# Changing an antibody Fv against a gamma-butyrobetaine hydroxylase-like domain

The target is the gamma-butyrobetaine hydroxylase-like N-terminal domain-containing protein of a Planctomycetaceae bacterium.

Target sequence: MPTVEPTQLTRLDDGALRIAWSNGEVRKYTVQELRSRCPCATCRQEAVASDAEMFPVLSVGGQEKLQIVRMTPMGNYAYAIEFSDGHNTGIYSLTLLVSLGEPDQ

Starting Fv, numbered sequentially along each chain: VH: QVQLVQSGGEVKKPGASVKVSCKASGYNITDYATSWVRQAPGQGLEWMGWISDFFGITKYAQKVQGRVSMTIDTHTSTANMELRSLRSDDTAVYYCAKGKEGITLDNGIYGMHVWGQGTTVTVSS VL: DVVMTQSPLSLPVTLGQPASISCRSSQSLLDSNGNTYLSWFQQRPGQSPRRLIYKVSNRDSGVPDRFSGSGSGTDFTLKISRVEAEDVGVYYCMQGTYSPATFGGGTKVEIK

Predicted complex (target, then binder):
Amino acid sequence: MPTVEPTQLTRLDDGALRIAWSNGEVRKYTVQELRSRCPCATCRQEAVASDAEMFPVLSVGGQEKLQIVRMTPMGNYAYAIEFSDGHNTGIYSLTLLVSLGEPDQ
Amino acid sequence: QVQLVQSGGEVKKPGASVKVSCKASGYNITDYATSWVRQAPGQGLEWMGWISDFFGITKYAQKVQGRVSMTIDTHTSTANMELRSLRSDDTAVYYCAKGKEGITLDNGIYGMHVWGQGTTVTVSS
Amino acid sequence: DVVMTQSPLSLPVTLGQPASISCRSSQSLLDSNGNTYLSWFQQRPGQSPRRLIYKVSNRDSGVPDRFSGSGSGTDFTLKISRVEAEDVGVYYCMQGTYSPATFGGGTKVEIK
Repeated sequence: MPTVEPTQLTRLDDGALRIAWSNGEVRKYTVQELRSRCPCATCRQEAVASDAEMFPVLSVGGQEKLQIVRMTPMGNYAYAIEFSDGHNTGIYSLTLLVSLGEPDQ
Repeated sequence: QVQLVQSGGEVKKPGASVKVSCKASGYNITDYATSWVRQAPGQGLEWMGWISDFFGITKYAQKVQGRVSMTIDTHTSTANMELRSLRSDDTAVYYCAKGKEGITLDNGIYGMHVWGQGTTVTVSS
Repeated sequence: DVVMTQSPLSLPVTLGQPASISCRSSQSLLDSNGNTYLSWFQQRPGQSPRRLIYKVSNRDSGVPDRFSGSGSGTDFTLKISRVEAEDVGVYYCMQGTYSPATFGGGTKVEIK
């Protein structure tokens, strides 16, 4: 039963998420990585369908920086993450989160 | 300037509820935990709990568990603490305090470097 | 809950002399990541608490360097190298390593 749990959550000044894990790892997650790896059905379907060149995000007249606006615990096994683009349907399991991001130390 | 301004003092009867508000300025209230601490007359400090809006986490001290609610209103930049079923030993000055970065899920987090001015709640029998 | 015991309860001091306040915890405050969340607060008469020291020995901005913190494990000390009139008040240690955060009972510093 090797369950890895978060022990500390931090929102960094650049908007990135930092998680310290019970196995001693500390990982940093960019907003872009979390958004691109959203596990919701719509995002999985878009990822499968990306054979051709796609323009799902249109930048017109400027770039709005993507941010995480809220994280909500879902029981003891996941977080729902809401982004500044309005996307809020992703449920990020702890198993998924421990596999994402990069070491930060 | 980082500042926490609390609501005015209140006198209550046993069994009533009180809501203490804490308006934050000079920072984004969603980005930091807000702690609540109380101090009975002539006594030391007693931690009551904390809340993080961004991480959706609230922790309460066991002594007040079940009688306290802590919330954040991001539109008004205000933390609220409601204490229900008041008893005479709830008479105290109630403080809010801004935490530092980071939330420690398995233990209490340090912080509390900026404090509100305090709100006196008197519960008379 | 972790019990924090301060001594002395009352500390009359002469201006310009050193003062030392002890804080002992019922269990080690060193966490599994190597951090110790022990803080010191000052409460002047009629005022809100003010944090002086965090993580054992780090002074907050604006805190005079006559204040210093030290210790490890279960034993911690706040020192004032030369007491000034404005240092009158009650001093509290607090641990934040374990939930719930807990405070010591306070040490009242007074001028003789």

All structures and binding effects here are predicted by computation, and none is measured.

## 1. Heavy-chain F54N

Q: What does heavy-chain F54N, in CDR-H2, do to the starting design, our first template?

A: It is predicted to weaken binding greatly. F54 packs against target R11, I68, V69, R70 and M71, and forms a backbone hydrogen bond with M71. The candidate has no reliable pose, probably because a small, polar asparagine cannot replace the ring's broad nonpolar surface. The template stays.

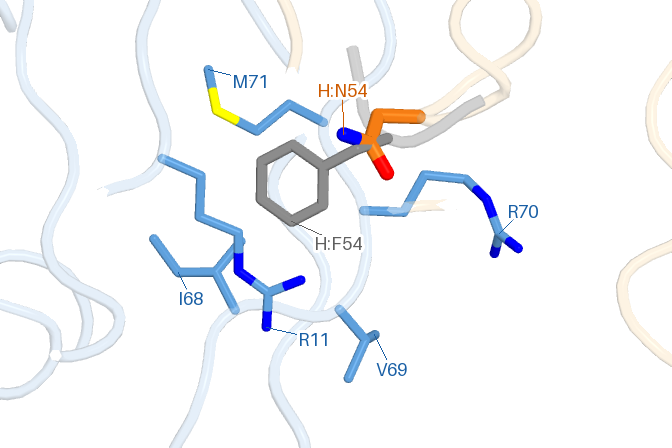
Heavy-chain F54N overlaid on the earlier pose near target R11 and I68–M71, with the old side chain gray, the new one orange and the target blue. In every panel, a dashed line is a polar contact in that particular model; the text counts only contacts that most of the models share.

## 2. Heavy-chain I103F

Q: How does heavy-chain I103F, in CDR-H3, fare?

A: Predicted binding is weaker. I103 hydrogen-bonds backbone to backbone with target L9, whereas F103 bonds to the backbone of R11 and packs against that residue. The bulkier ring may shift how the loop lines up with the target strand. The change is dropped.

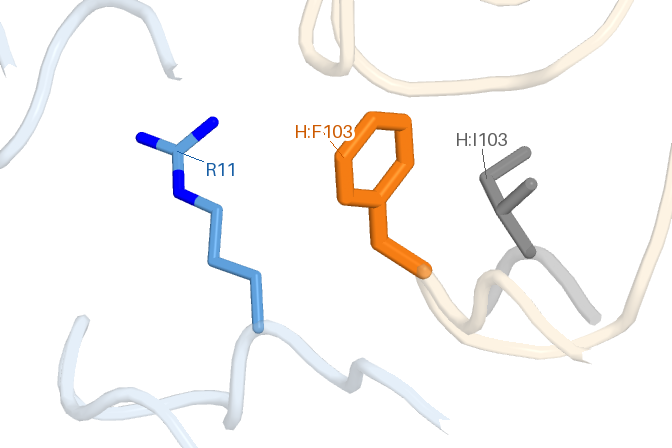
Heavy-chain I103F beside target R11, with the old binder overlaid on the new pose.

## 3. Heavy-chain F54V, F55E and I103T

Q: What follows from combining heavy-chain F54V, F55E and I103T?

A: The set is expected to reduce affinity sharply, and no dependable pose emerges. Besides shrinking F54 and altering the L9 partner at 103, it replaces F55, which rests on target L9, T10, L17 and M71. A charge probably suits that largely nonpolar patch poorly, though the three effects cannot be separated. None is kept.

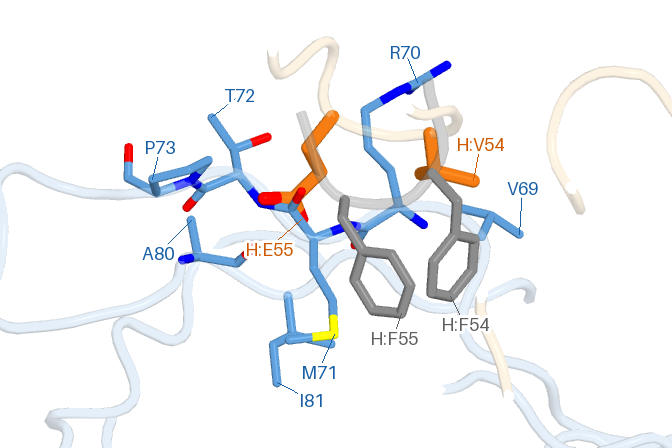
Heavy-chain F54V and F55E overlaid on the earlier pose near target V69–P73.

## 4. Heavy-chain E101Q and G102E

Q: What happens with heavy-chain E101Q and G102E in CDR-H3?

A: The pair is predicted to strengthen binding and becomes the template. E101 has no steady contact, while Q101 packs on target R11 and bonds to its backbone. G102 only grazes the target, while E102 packs against Q8 and T10 and hydrogen-bonds to both.

Heavy-chain I103 also gains packing on target L9, and light-chain N33 engages T7. Heavy-chain F55 loses T10 and L17, and L105 loses L9. The new polar contacts plausibly outweigh these losses, but neither change is tested alone.

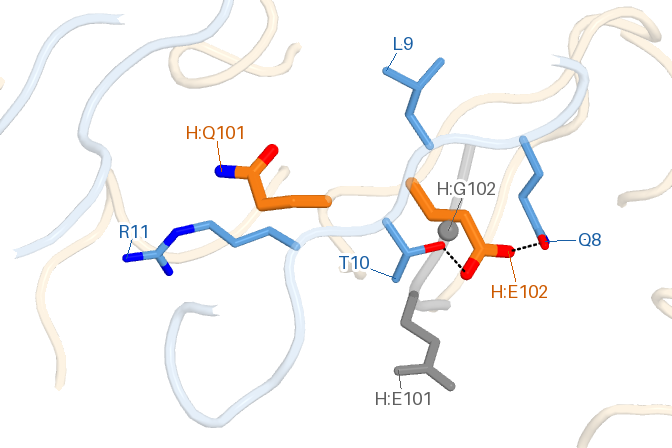
Heavy-chain E101Q and G102E beside target Q8–R11.

## 5. Heavy-chain F55L and E102Q, light-chain N35M

Q: How does the template respond to heavy-chain F55L and E102Q with light-chain N35M?

A: Predicted binding is far weaker, and the pose is uncertain. In the template, F55 packs on target L9 and M71, E102 bonds to Q8 and T10, and light-chain N35 just brushes Q8. Leucine and glutamine look conservative, yet they remove a ring and a charge, and either loss could matter. The template stands.

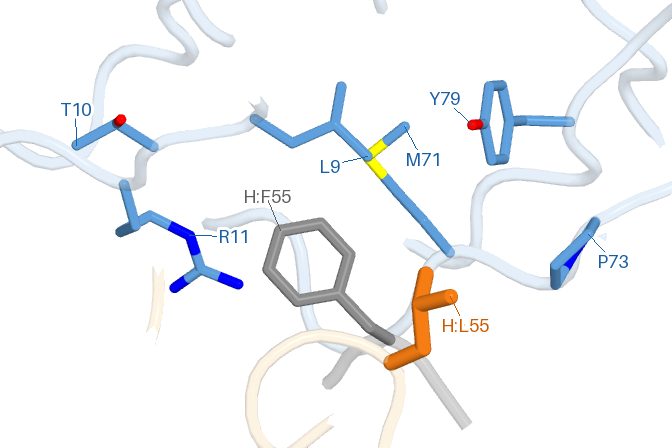
Heavy-chain F55L near target L9, M71, P73 and Y79.

## 6. Heavy-chain F54I

Q: What is the effect of heavy-chain F54I alone?

A: It is expected to reduce affinity greatly. Isoleucine retains the backbone bond to target M71 and the packing on R11, I68, V69 and R70, but no longer packs on M71. Heavy-chain F55 regains L17. Hydrophobicity alone seems insufficient at 54, where the ring's reach and flat shape probably count. F54 stays.

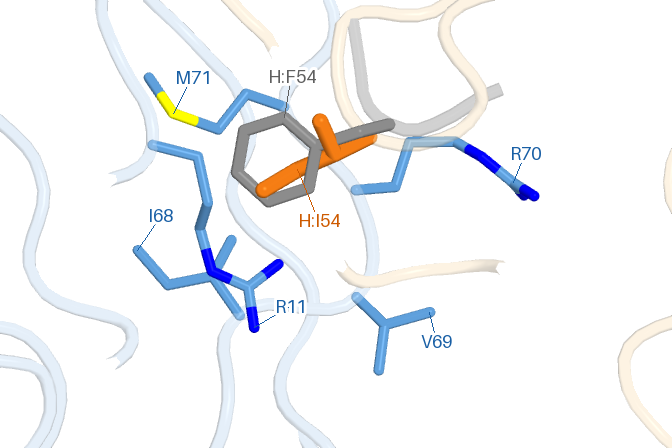
Heavy-chain F54I beside target R11 and I68–M71.

## 7. Heavy-chain D53I, light-chain N33E

Q: Where does heavy-chain D53I lead when paired with light-chain N33E?

A: The pair is predicted to weaken binding severely, leaving no trustworthy pose. D53 forms a salt bridge and a backbone hydrogen bond with target R70, while N33 in CDR-L1 hydrogen-bonds to T7. Isoleucine cannot form the bridge, and glutamate lacks asparagine's side-chain hydrogen-bond donor. Either could contribute, and both are discarded.

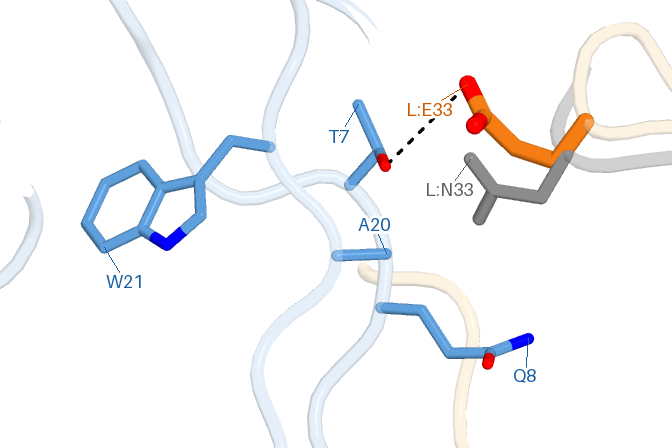
Light-chain N33E near target T7, Q8, A20 and W21.

## 8. Heavy-chain D31R, D53R and L105N

Q: What comes of heavy-chain D31R, D53R and L105N together?

A: Predicted binding is much weaker, with no credible pose. D31 in CDR-H1 pairs with target R11, and D53 with R70, so both reversals likely turn attraction into repulsion. L105, which packs on T7 and bonds to its backbone, also becomes polar. The share of each change is unknown, and the template holds.

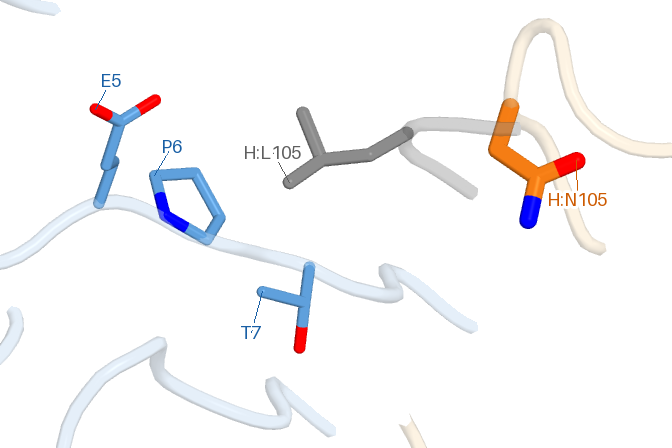
Heavy-chain L105N overlaid on the earlier pose near target E5, P6 and T7.

## 9. Heavy-chain F54L and E102I, light-chain N33Y

Q: How do heavy-chain F54L and E102I perform alongside light-chain N33Y?

A: They are expected to reduce affinity substantially, and the complex cannot be modelled with confidence. The ring at 54 goes, isoleucine cannot reproduce E102's hydrogen bonds to target Q8 and T10, and tyrosine adds bulk beside T7. Any of these might unsettle the interface, so none carries forward.

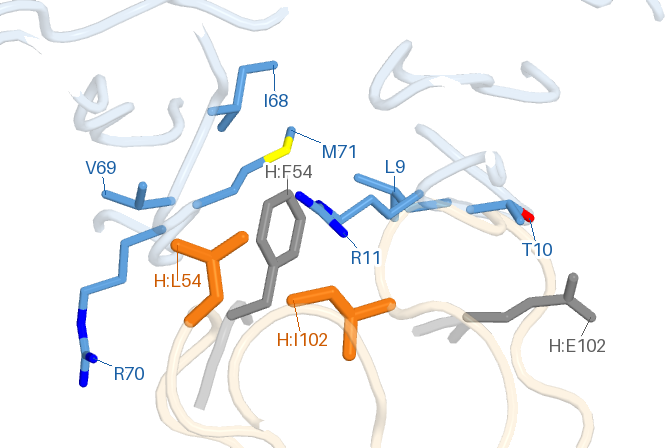
Heavy-chain F54L and E102I overlaid on the earlier pose near target L9–R11 and I68–M71.

## 10. Heavy-chain F55L, G56I and E102Y

Q: What do heavy-chain F55L, G56I and E102Y do as a set?

A: They are predicted to weaken binding greatly, without a convincing pose. G56 has no steady contact, but isoleucine could restrict the loop's shape. As in candidate 5, both F55, the partner of target L9 and M71, and E102, the partner of Q8 and T10, are replaced, so the cause remains unresolved. The template is unchanged.

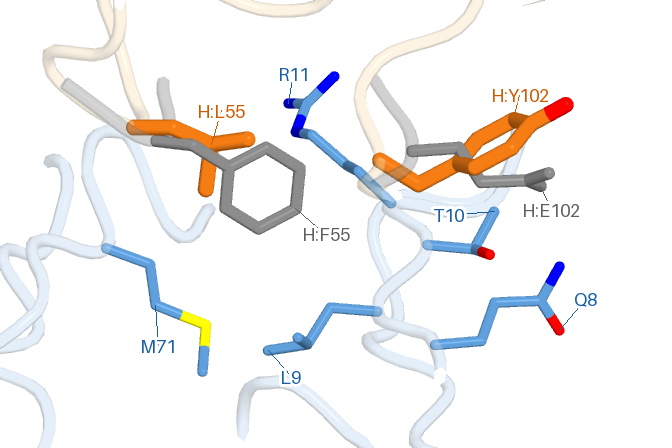
Heavy-chain F55L and E102Y overlaid on the earlier pose near target Q8–R11 and M71.

## 11. Heavy-chain D53W

Q: What does heavy-chain D53W do on its own?

A: It is expected to enhance affinity, and this candidate becomes the template. The salt bridge to target R70 disappears, but the backbone bond remains and tryptophan packs on V69 and R70. A broad aromatic ring lying against arginine may be worth more here than the charge pair.

Heavy-chain F55 regains target L17. Three other contacts go: the hydrogen bond from heavy-chain E102 to T10, the packing of I103 on L9, and the bond from light-chain N33 to the T7 backbone.

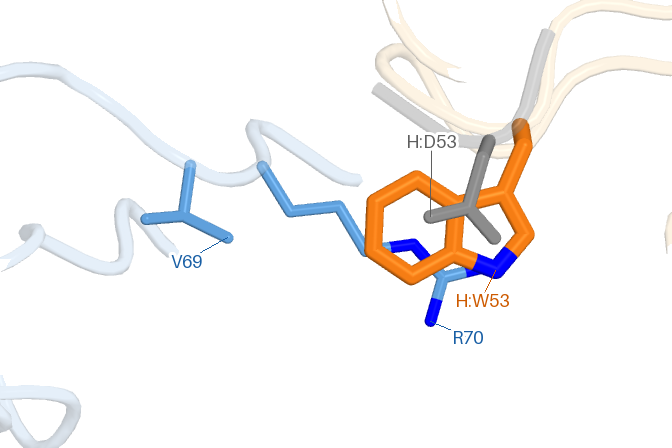
Heavy-chain D53W beside target V69 and R70.

## 12. Heavy-chain F54I and D106E, light-chain N33I

Q: What results from heavy-chain F54I and D106E plus light-chain N33I?

A: Predicted binding is far weaker, and no pose is well supported. In the template, D106 packs on target T7 and N33 hydrogen-bonds to it. The changes lengthen the first and make the second nonpolar, but F54I, already costly alone, could explain much of the result. All three are set aside.

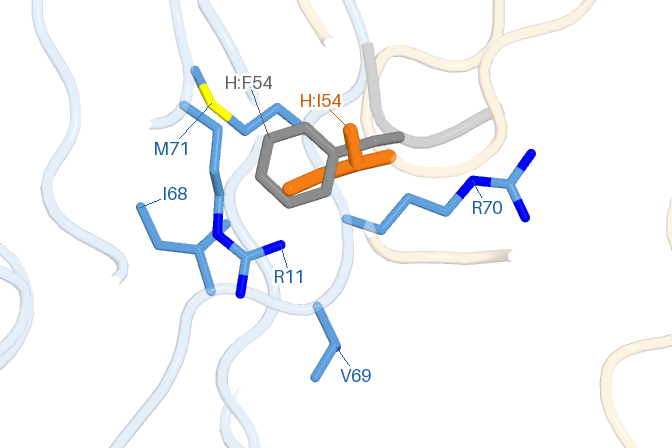
Heavy-chain F54I near target R11 and I68–M71.

## 13. Heavy-chain G56S, Q101P and T104N

Q: How does a candidate with heavy-chain G56S, Q101P and T104N compare?

A: Predicted binding is stronger, making it the new template. G56 merely skims the target, whereas S56 hydrogen-bonds to R70, T72 and the M71 backbone, and packs on T72. N104 turns a faint contact with target Q8 into a hydrogen bond. Position 101 makes only marginal contacts, both in the preceding template and as proline.

Heavy-chain I57 gains packing on target P73, while light-chain Y37 loses its bond to Q8. The small polar side chains seem well placed to reach nearby partners, though credit belongs to the set.

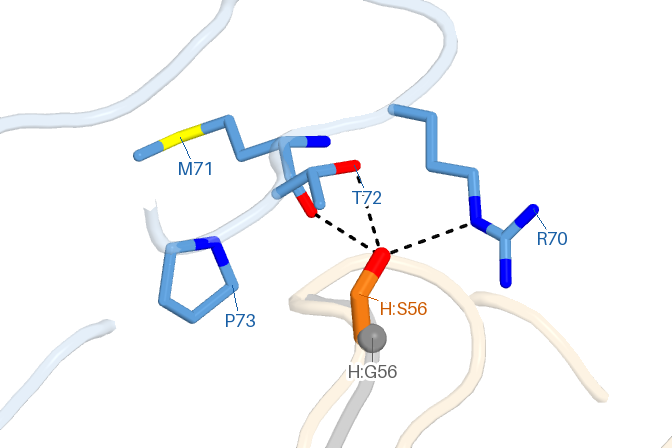
Heavy-chain G56S beside target R70–P73.

## 14. Heavy-chain F55E and S56D

Q: What is the outcome of heavy-chain F55E with S56D?

A: The pair is expected to reduce affinity sharply, and no reliable pose is found. Glutamate replaces the ring that covers target L9, T10, L17 and M71, and aspartate lacks the hydroxyl that serine offers to R70, M71 and T72. Burying two adjacent negative charges is probably costly. Neither is adopted.

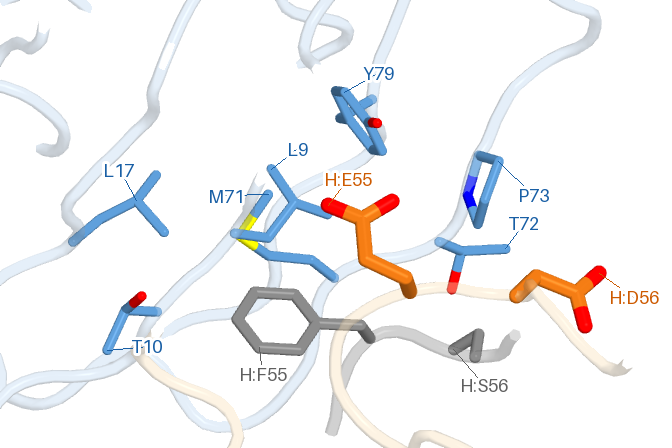
Heavy-chain F55E and S56D overlaid on the earlier pose near target L9, L17, M71 and T72.

## 15. Heavy-chain W53D, E102Q and I103V

Q: What happens under heavy-chain W53D, E102Q and I103V?

A: They are predicted to weaken binding greatly, and the pose becomes uncertain. The changes remove the ring against target R70, neutralize the residue packed on Q8 and T10, and shorten the backbone partner of L9. Earlier templates dock with D53, so these contacts do not readily explain so large a loss. The template remains.

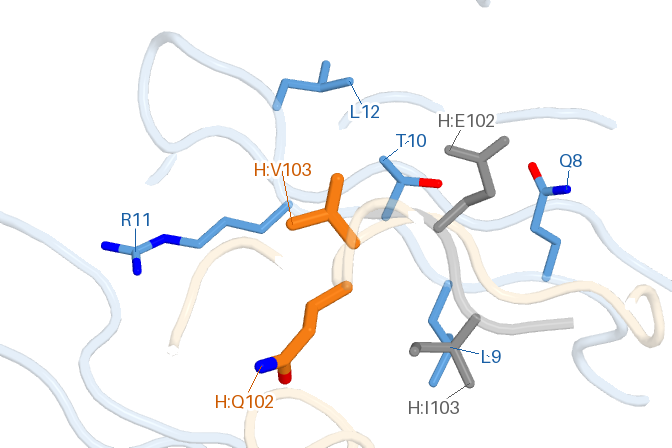
Heavy-chain E102Q and I103V overlaid on the earlier pose near target Q8–L12.

## What this target wants

Candidate 13 is the best overall, carrying heavy-chain D53W, G56S, E101P, G102E and T104N. Its interface is modelled confidently, and predicted binding is far stronger than at the start.

Final sequence: VH: QVQLVQSGGEVKKPGASVKVSCKASGYNITDYATSWVRQAPGQGLEWMGWISWFFSITKYAQKVQGRVSMTIDTHTSTANMELRSLRSDDTAVYYCAKGKPEINLDNGIYGMHVWGQGTTVTVSS VL: DVVMTQSPLSLPVTLGQPASISCRSSQSLLDSNGNTYLSWFQQRPGQSPRRLIYKVSNRDSGVPDRFSGSGSGTDFTLKISRVEAEDVGVYYCMQGTYSPATFGGGTKVEIK

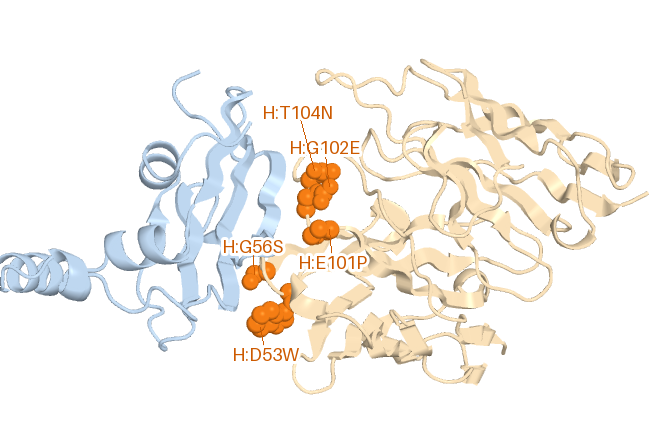
The final complex, with the target pale blue, the binder pale orange and side chains that differ from the start as orange spheres.

The predictions favor an aromatic CDR-H2. Heavy-chain W53 lies against target R70, F54 spans R11 and I68–M71, and F55 covers L9, T10, L17 and M71. Single changes support the rings at 53 and 54, while the evidence for 55 comes only from combinations. Next to them, a small hydroxyl at 56 reaches target R70–T72, and I57 rests on P73.

In CDR-H3, they favor backbone pairing of heavy-chain I103 and L105 with target L9 and T7, supported by polar E102 and N104 near Q8. An acidic residue at heavy-chain 31 supplies the salt bridge to target R11.

They disfavor smaller side chains at heavy-chain 54 and phenylalanine at 103. With less certainty, since these changes come in groups, they also argue against acids at heavy-chain 55 and 56, positive charges facing target R11 and R70, and replacing heavy-chain E102 or light-chain N33.